# Recognizing a BolA family transcriptional regulator

The site on this BolA family transcriptional regulator mixes nonpolar side chains with charged groups, histidines and exposed backbone. A binder must displace water from this uneven surface while compensating the polar groups it covers. The candidate here is a helical minibinder of 74 residues.

Target sequence: MSETRIAAIRQRLTDALEPSYLEVIDESHLHVGHPGAKDGKGHFRVVISSKQFKGLRPIAQHRLVYDAVADLLETDVHALSIEVR

Starting binder sequence: SPPLTIAAIRNLFDRMADRVRAALGPDAAREFRRAANKFIGLLNGVDPDNAEARRVLARFMKTESNKYGVKIPQ

Modelled complex:
């Protein structure tokens, strides 16, 4: 279940951003009052670098990540934290 | 509509932190404040009164609302 959602997040980010570095971490167990595992939705951290971020301000880099996984945020992913490297 | 300022965003984050604290206690509120401070850092040198910043802020607040099970302040 967690593995399937990690794979979906990785697929969206890979297809959209062609990252030079990508790590997707299930953090559902780390957050206080986190019901994500109970309803099948989870809390994930994305660590990402991409040539497509070149010349973009940090807020725009974050927008591209959110846009790439927007469908998942409506269905399978409760929370997403983003770290751009 | 009213212009979005860093001060307005900080006020929103303060009100969100209060809700997180009331629902889940001080550790959760501190966790939220760390994420909120990191978000403010994304706006360093940027006027947030624009469509891109509003969109990213809305996404951030939605995911934090989901994470803690609290409603986004108005």
């Amino acid at each position: 279940m967690s593995e399937t959602r990690i794979a979906a997040i990785r697929q969206r980010l890979t297809d959209a951003l062609e990252p030079s570095y990508l790590e997707v971490i299930d953090e559902s167990h780390l957050h206080v009052g986190h019901p994500g595992a109970k309803d099948g939705k989870g809390h994930f951290r994305v660590v990402i670098s991409s040539k497509q971020f070149k010349g973009l301000r940090p807020i725009a880099q974050h927008r591209l990540v959110y846009d790439a996984v927007a469908d998942l945020l409506e269905t399978d992913v409760h929370a997403l934290s983003i770290e751009v490297r | 509509s009213p212009p979005l300022t860093i001060a307005a965003i900080r006020n929103l984050f303060d009100r969100m932190a209060d809700r997180v604290r009331a629902a889940l206690g001080p550790d959760a509120a501190r966790e939220f404040r760390r994420a909120a401070n990191k978000f403010i850092g994304l706006l360093n040198g940027v006027d947030p009164d624009n469509a891109e910043a509003r969109r990213v802020l809305a996404r951030f607040m939605k995911t934090e609302s989901n994470k803690y099970g609290v409603k986004i302040p108005q």

All structures and binding outcomes are computed predictions, and none has been tested by experiment. Every change is in the binder, and each variant is built on and compared with the best design so far.

## The periphery and the helical face

Introducing V20I, L24R and N50S into the starting design is predicted to loosen its grip greatly. None of the original residues, in the first helix and a loop, has a stable target contact. The variant cannot be placed reliably on the target, so contacts do not explain the loss.

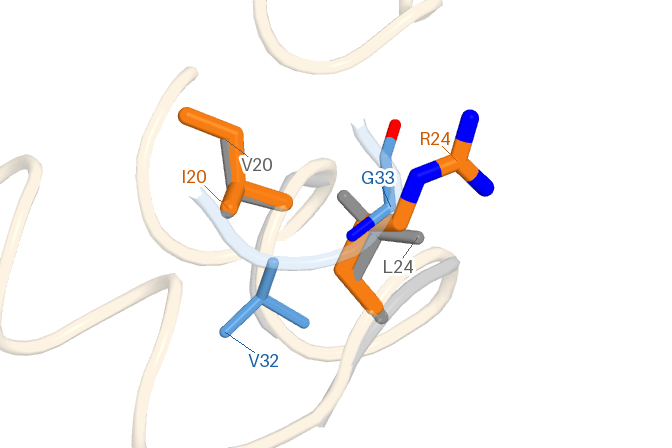
L24R and V20I are overlaid on the earlier design's pose, with old side chains in gray, new ones in orange and target V32 and G33 in blue. Here and below, any dashes link polar atoms that lie close in one sampled model; the text counts only contacts that most of the models share.

With A28E, L42Y and R59K, the binder likely ranks far below the starting design. Binder A28 has no regular partner, but L42 rests on target P58, I59 and H62, and R59 meets target Y66, L73 and E74. No dependable binding geometry emerges, and the blame cannot be apportioned.

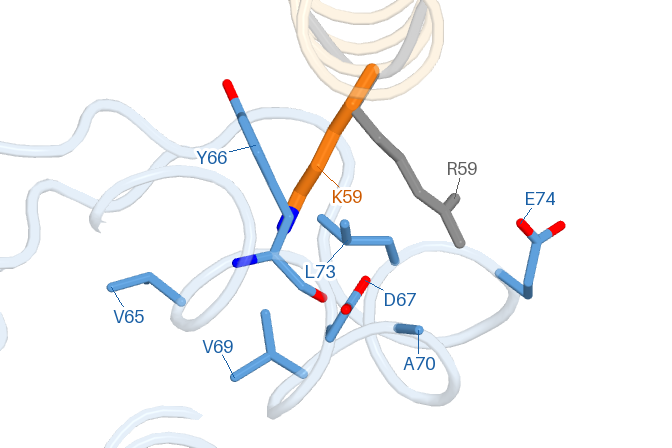
R59K is overlaid on the earlier pose near target Y66, L73 and E74.

For binding, R59L is predicted to be highly beneficial. The arginine, in the third helix, lies against target Y66 and L73 and forms a salt bridge with E74, whereas leucine keeps only the Y66 contact. A compact hydrocarbon may cover this ring without the cost of partly desolvating a charge. R59L is carried forward.

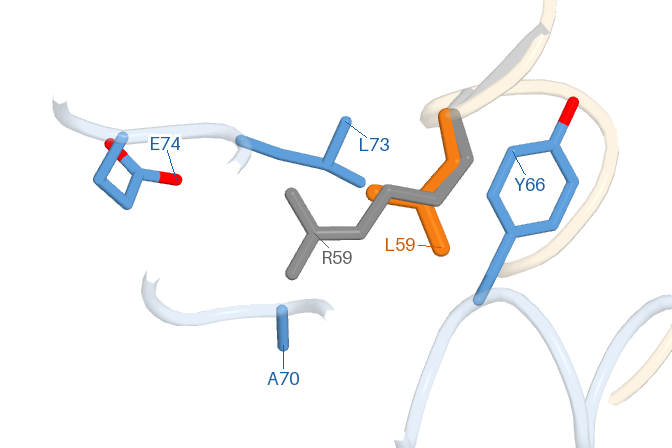
R59L is shown with target Y66, A70, L73 and E74.

## The strand edge and the nonpolar patches

If N66E is introduced, binding is expected to weaken. Binder N66, in the third helix, hydrogen-bonds to the backbone of target H78, while glutamate bonds to its side chain instead. Binder K62 also trades its salt bridge with target E74 for a bond to the L73 backbone. Losing the amide's hydrogen-bond donor is a plausible cause.

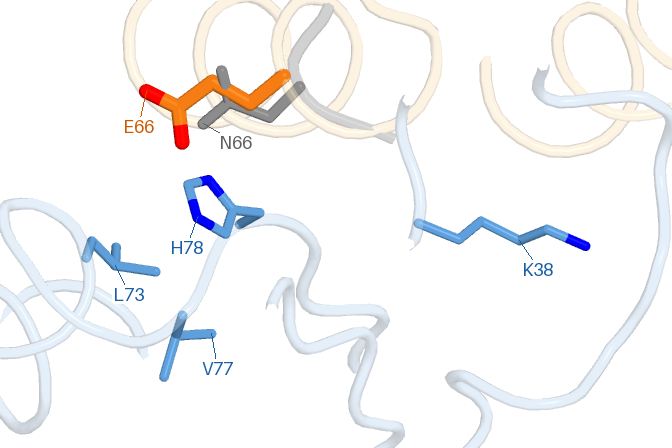
N66E is shown with target L73, V77 and H78.

The computed verdict on E31R, L43Q and L59R together is much weaker binding. Beforehand, binder E31 hydrogen-bonds to target H31, while binder L43 and L59 cover target I59 and Y66, respectively. Afterward, no reliable pose is found. Undoing the favorable leucine probably contributes, although the other changes may add to the damage.

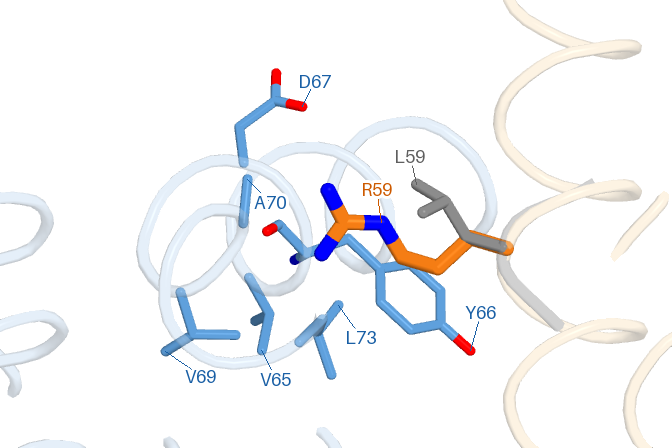
L59R is overlaid on the earlier pose near target Y66, A70 and L73.

The L43M variant's affinity is estimated to be lower than that of the best design so far. Both side chains reach from the second helix to target I59, so the contacts leave the difference unexplained. Branched leucine may simply fit better than the more flexible methionine.

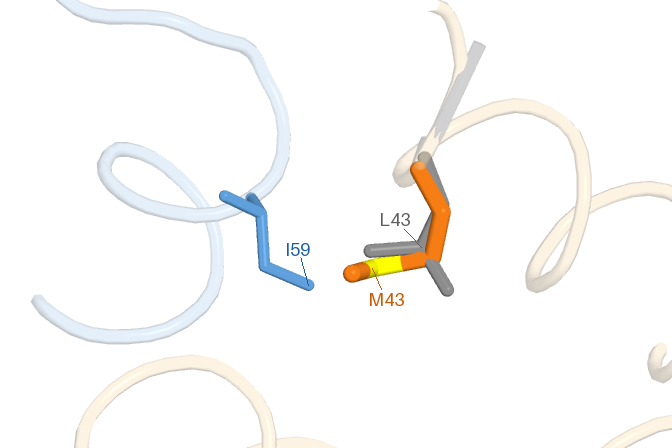
L43M is shown beside target I59.

Making the neighboring change L42M leaves the predicted grip about the same. Methionine retains leucine's contacts with target P58 and H62 but loses I59. This position appears to tolerate another nonpolar chain of similar size, but the change is not adopted here.

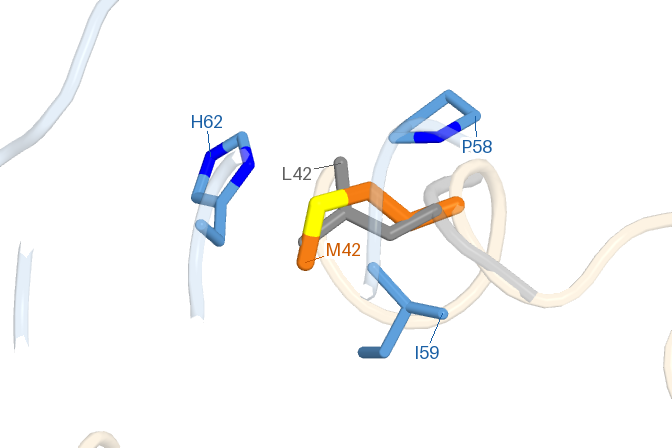
L42M is shown with target P58, I59 and H62.

With L42Y, F60D and T63I, the binder likely ranks far below the best design so far. Binder L42 covers the patch around target P58, F60 grazes target Y66, and T63 rests on target A79. The variant has no trustworthy pose. Added bulk or a carboxylate near nonpolar surface could be responsible, but neither is tested separately.

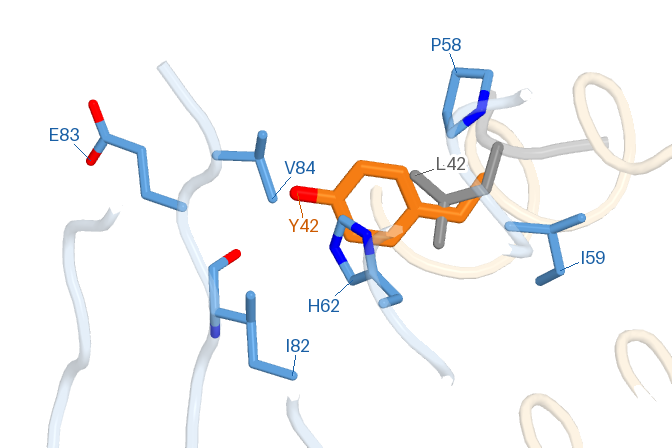
L42Y is overlaid on the earlier pose near target P58, I59, H62 and I82.

For binding, T63S is predicted to make little difference. Threonine in the third helix leans on target A79, whereas serine, lacking the methyl group, hydrogen-bonds to the backbone of target L80. The new bond may offset the lost packing. The best design so far keeps threonine.

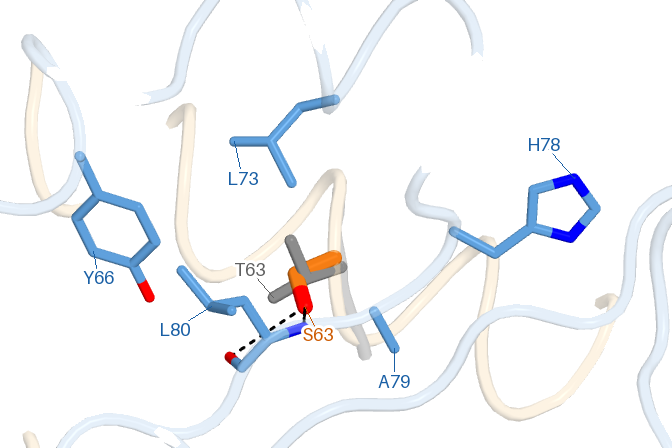
T63S is shown with target H78, A79 and L80.

## The polar rim and its neighbors

If E31D is introduced, binding is expected to stay much the same. Glutamate in the second helix hydrogen-bonds to target H31, while the shorter aspartate makes no lasting contact. The bond seems to be worth little, perhaps because water can replace it. The change is set aside.

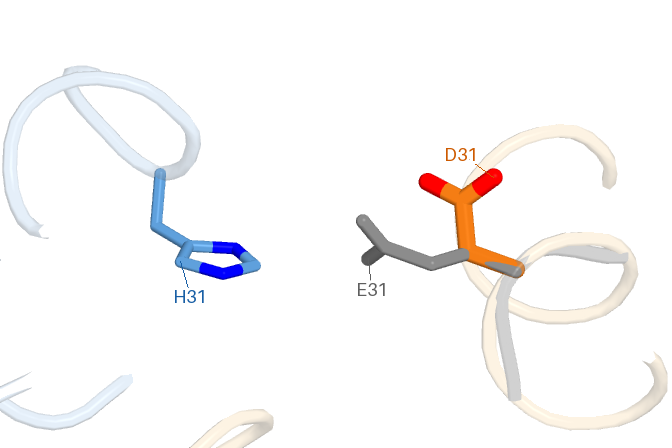
E31D is shown beside target H31.

The modelled verdict on L59W, K62L and T63F is a large loss of binding. Tryptophan covers target Y66 and L73, and phenylalanine spreads from target A79 onto Y66, L73 and L80. Meanwhile, the salt bridge from binder K62 to target E74 disappears, and binder V46 leaves target R57. Two large rings sharing one surface may shift the binder, despite their added contacts.

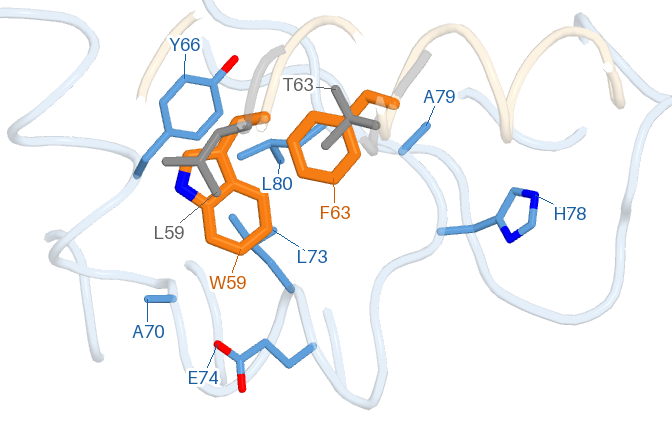
T63F and L59W are shown with target Y66, L73, A79 and L80.

The K62N variant's affinity is estimated to be close to that of the best design so far. Asparagine gives up the salt bridge to target E74 and finds no regular partner. This suggests that losing the bridge does not by itself explain the preceding result. Lysine is retained.

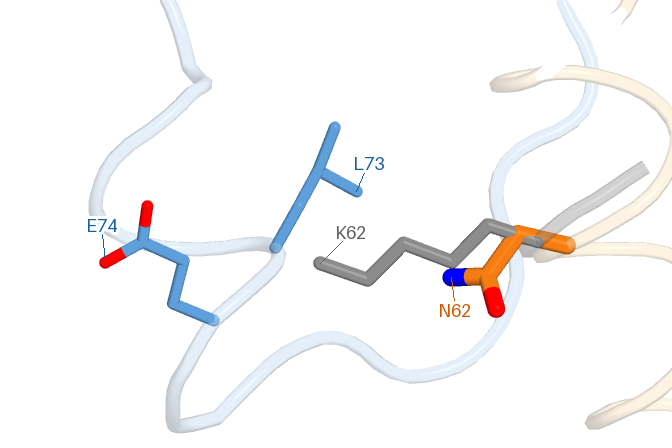
K62N is shown with target L73 and E74.

Adding A28L, E52Y and K62I is predicted to loosen the grip sharply. Binder E52, in the third helix, touches target A60 and forms a salt bridge with R63, whereas tyrosine merely lies against R63. Binder R55 also comes close to that positive charge. Position 28 remains unengaged, and isoleucine loses the apparently dispensable bridge to target E74. Disturbed charge pairing at target R63 is therefore a reasonable but unproven explanation.

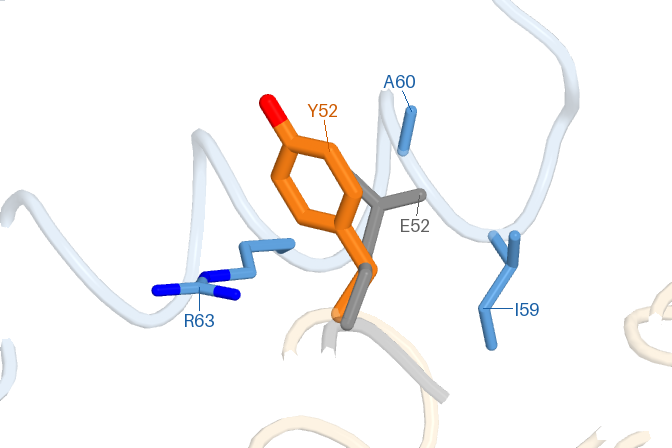
E52Y is shown with target I59, A60 and R63.

With Y68W, the binder likely ranks alongside the best design so far. Tyrosine in the third helix only brushes target H31, while tryptophan lies against both H31 and H34. The wider coverage brings no evident advantage and is not kept.

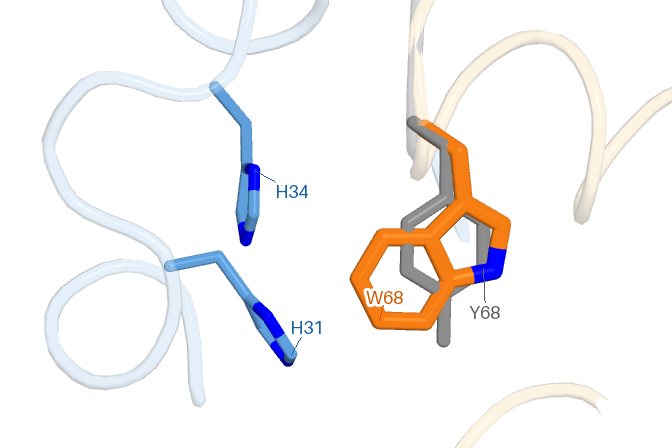
Y68W is shown with target H31 and H34.

For binding, the combination of R55E, T63N and K71E is predicted to be harmful. Binder R55 loses its salt bridge to target D67, and its replacement pairs with target R63 but sits near the negative D67. Asparagine keeps the contact with target A79 and adds a bond to the L80 backbone, while loop position 71 stays unengaged. Repulsion may outweigh the new bonds, though no change is isolated.

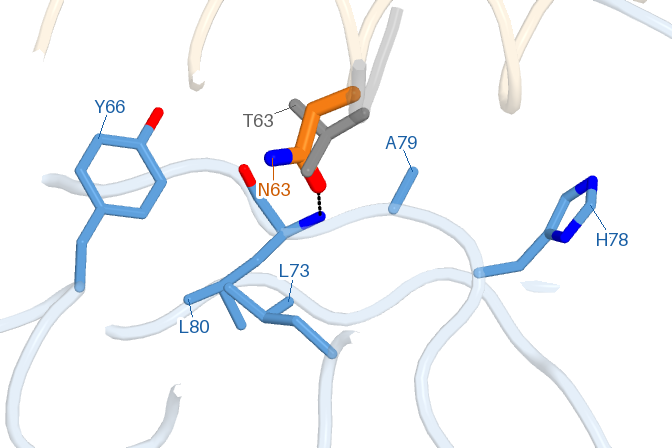
T63N is shown with target H78, A79 and L80.

## The strands, histidines and adjoining helix

If E31T, K38F and N66Q are introduced, binding is expected to suffer greatly. Threonine loses the bond to target H31. Binder K38, in the second helix, bonds to the backbone of target I82, whereas phenylalanine rests on target H62. Glutamine preserves bonding to the target H78 backbone. Since the H31 bond seems expendable, suspicion falls on the lost I82 bond or the longer amide.

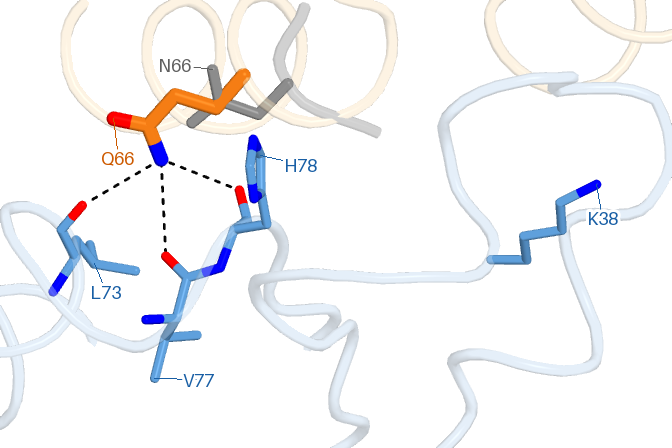
N66Q is shown with target L73, V77 and H78.

The computed verdict on K67D alone is far weaker binding. Lysine in the third helix lies along target H31 and A79. Aspartate keeps the A79 contact and gains hydrogen bonds to target H31 and H34. These apparently cannot make up for removing a long, positive side chain and desolvating a short, negative one.

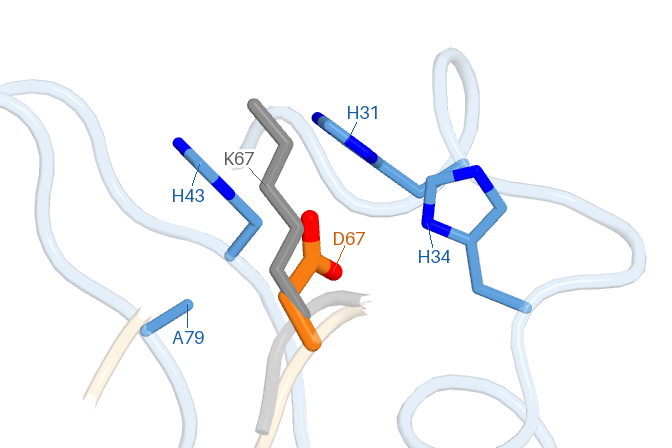
K67D is shown with target H31, H34, H43 and A79.

The affinity of the variant combining L42M, N50S and T63S is estimated to be higher than that of the best design so far. Methionine keeps target P58, I59 and H62 covered, binder S63 exchanges packing on target A79 for a bond to the L80 backbone, and loop position 50 remains without a stable partner.

Elsewhere, binder L59 reaches target L73, binder K62 pairs with target D76, and binder N66 bonds to the target L73 backbone. Binder F39 and L43 leave target I59, and binder V46 leaves target R57. L42M and T63S are each neutral alone and N50S is never tested alone, so the gain may reflect a joint resettling of the interface. All three changes are kept.

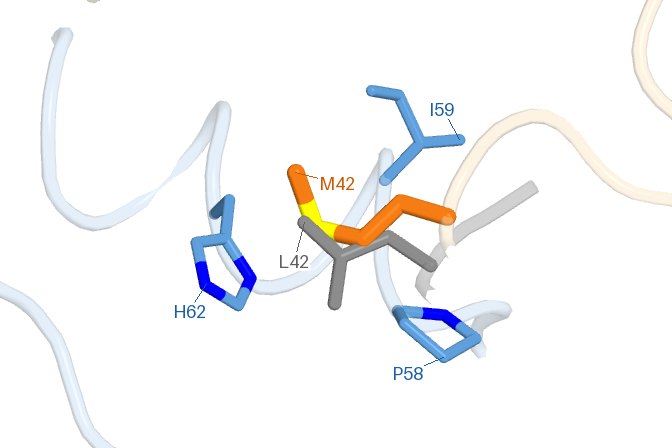
L42M, within the combined variant, is shown with target P58, I59 and H62.

## The whole interface

The best design overall carries L42M, N50S, R59L and T63S, and is predicted to bind far better than the starting design.

Final binder sequence: SPPLTIAAIRNLFDRMADRVRAALGPDAAREFRRAANKFIGMLNGVDPDSAEARRVLALFMKSESNKYGVKIPQ

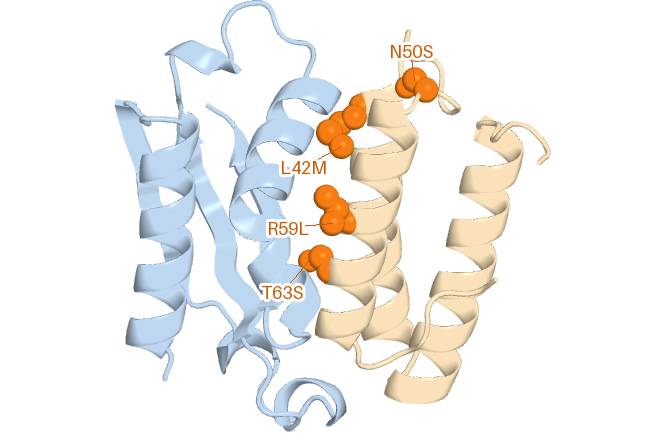
The final complex shows the target in pale blue and the binder in pale orange, with side chains that differ from the start as orange spheres.

The predictions favor moderately sized nonpolar side chains against the target's helices. The clearest case is leucine at binder position 59, which joins binder V56 and F60 around target Y66. Leucine or methionine suits position 42, against target P58 and H62, while leucine is preferred to methionine at 43.

Around this core, single changes support asparagine at binder position 66, bonded to the target H78 backbone, and lysine at 67, against target H31 and A79. The favored design also bonds binder K38 and S63 to the backbones of target I82 and L80, and pairs binder E52 and R55 with target R63 and D67, although the individual value of these contacts is less certain. Binder positions 31, 62 and 68 tolerate the single changes tried.

The predictions argue against arginine at binder position 59 and acidic residues at 66 or 67. More tentatively, because the evidence comes from combined changes, they disfavor large aromatic rings at 42, 59 and 63 and disruption of the charge pairs at 52 and 55. This surface appears to reward side chains of suitable size and charge more than additional contacts.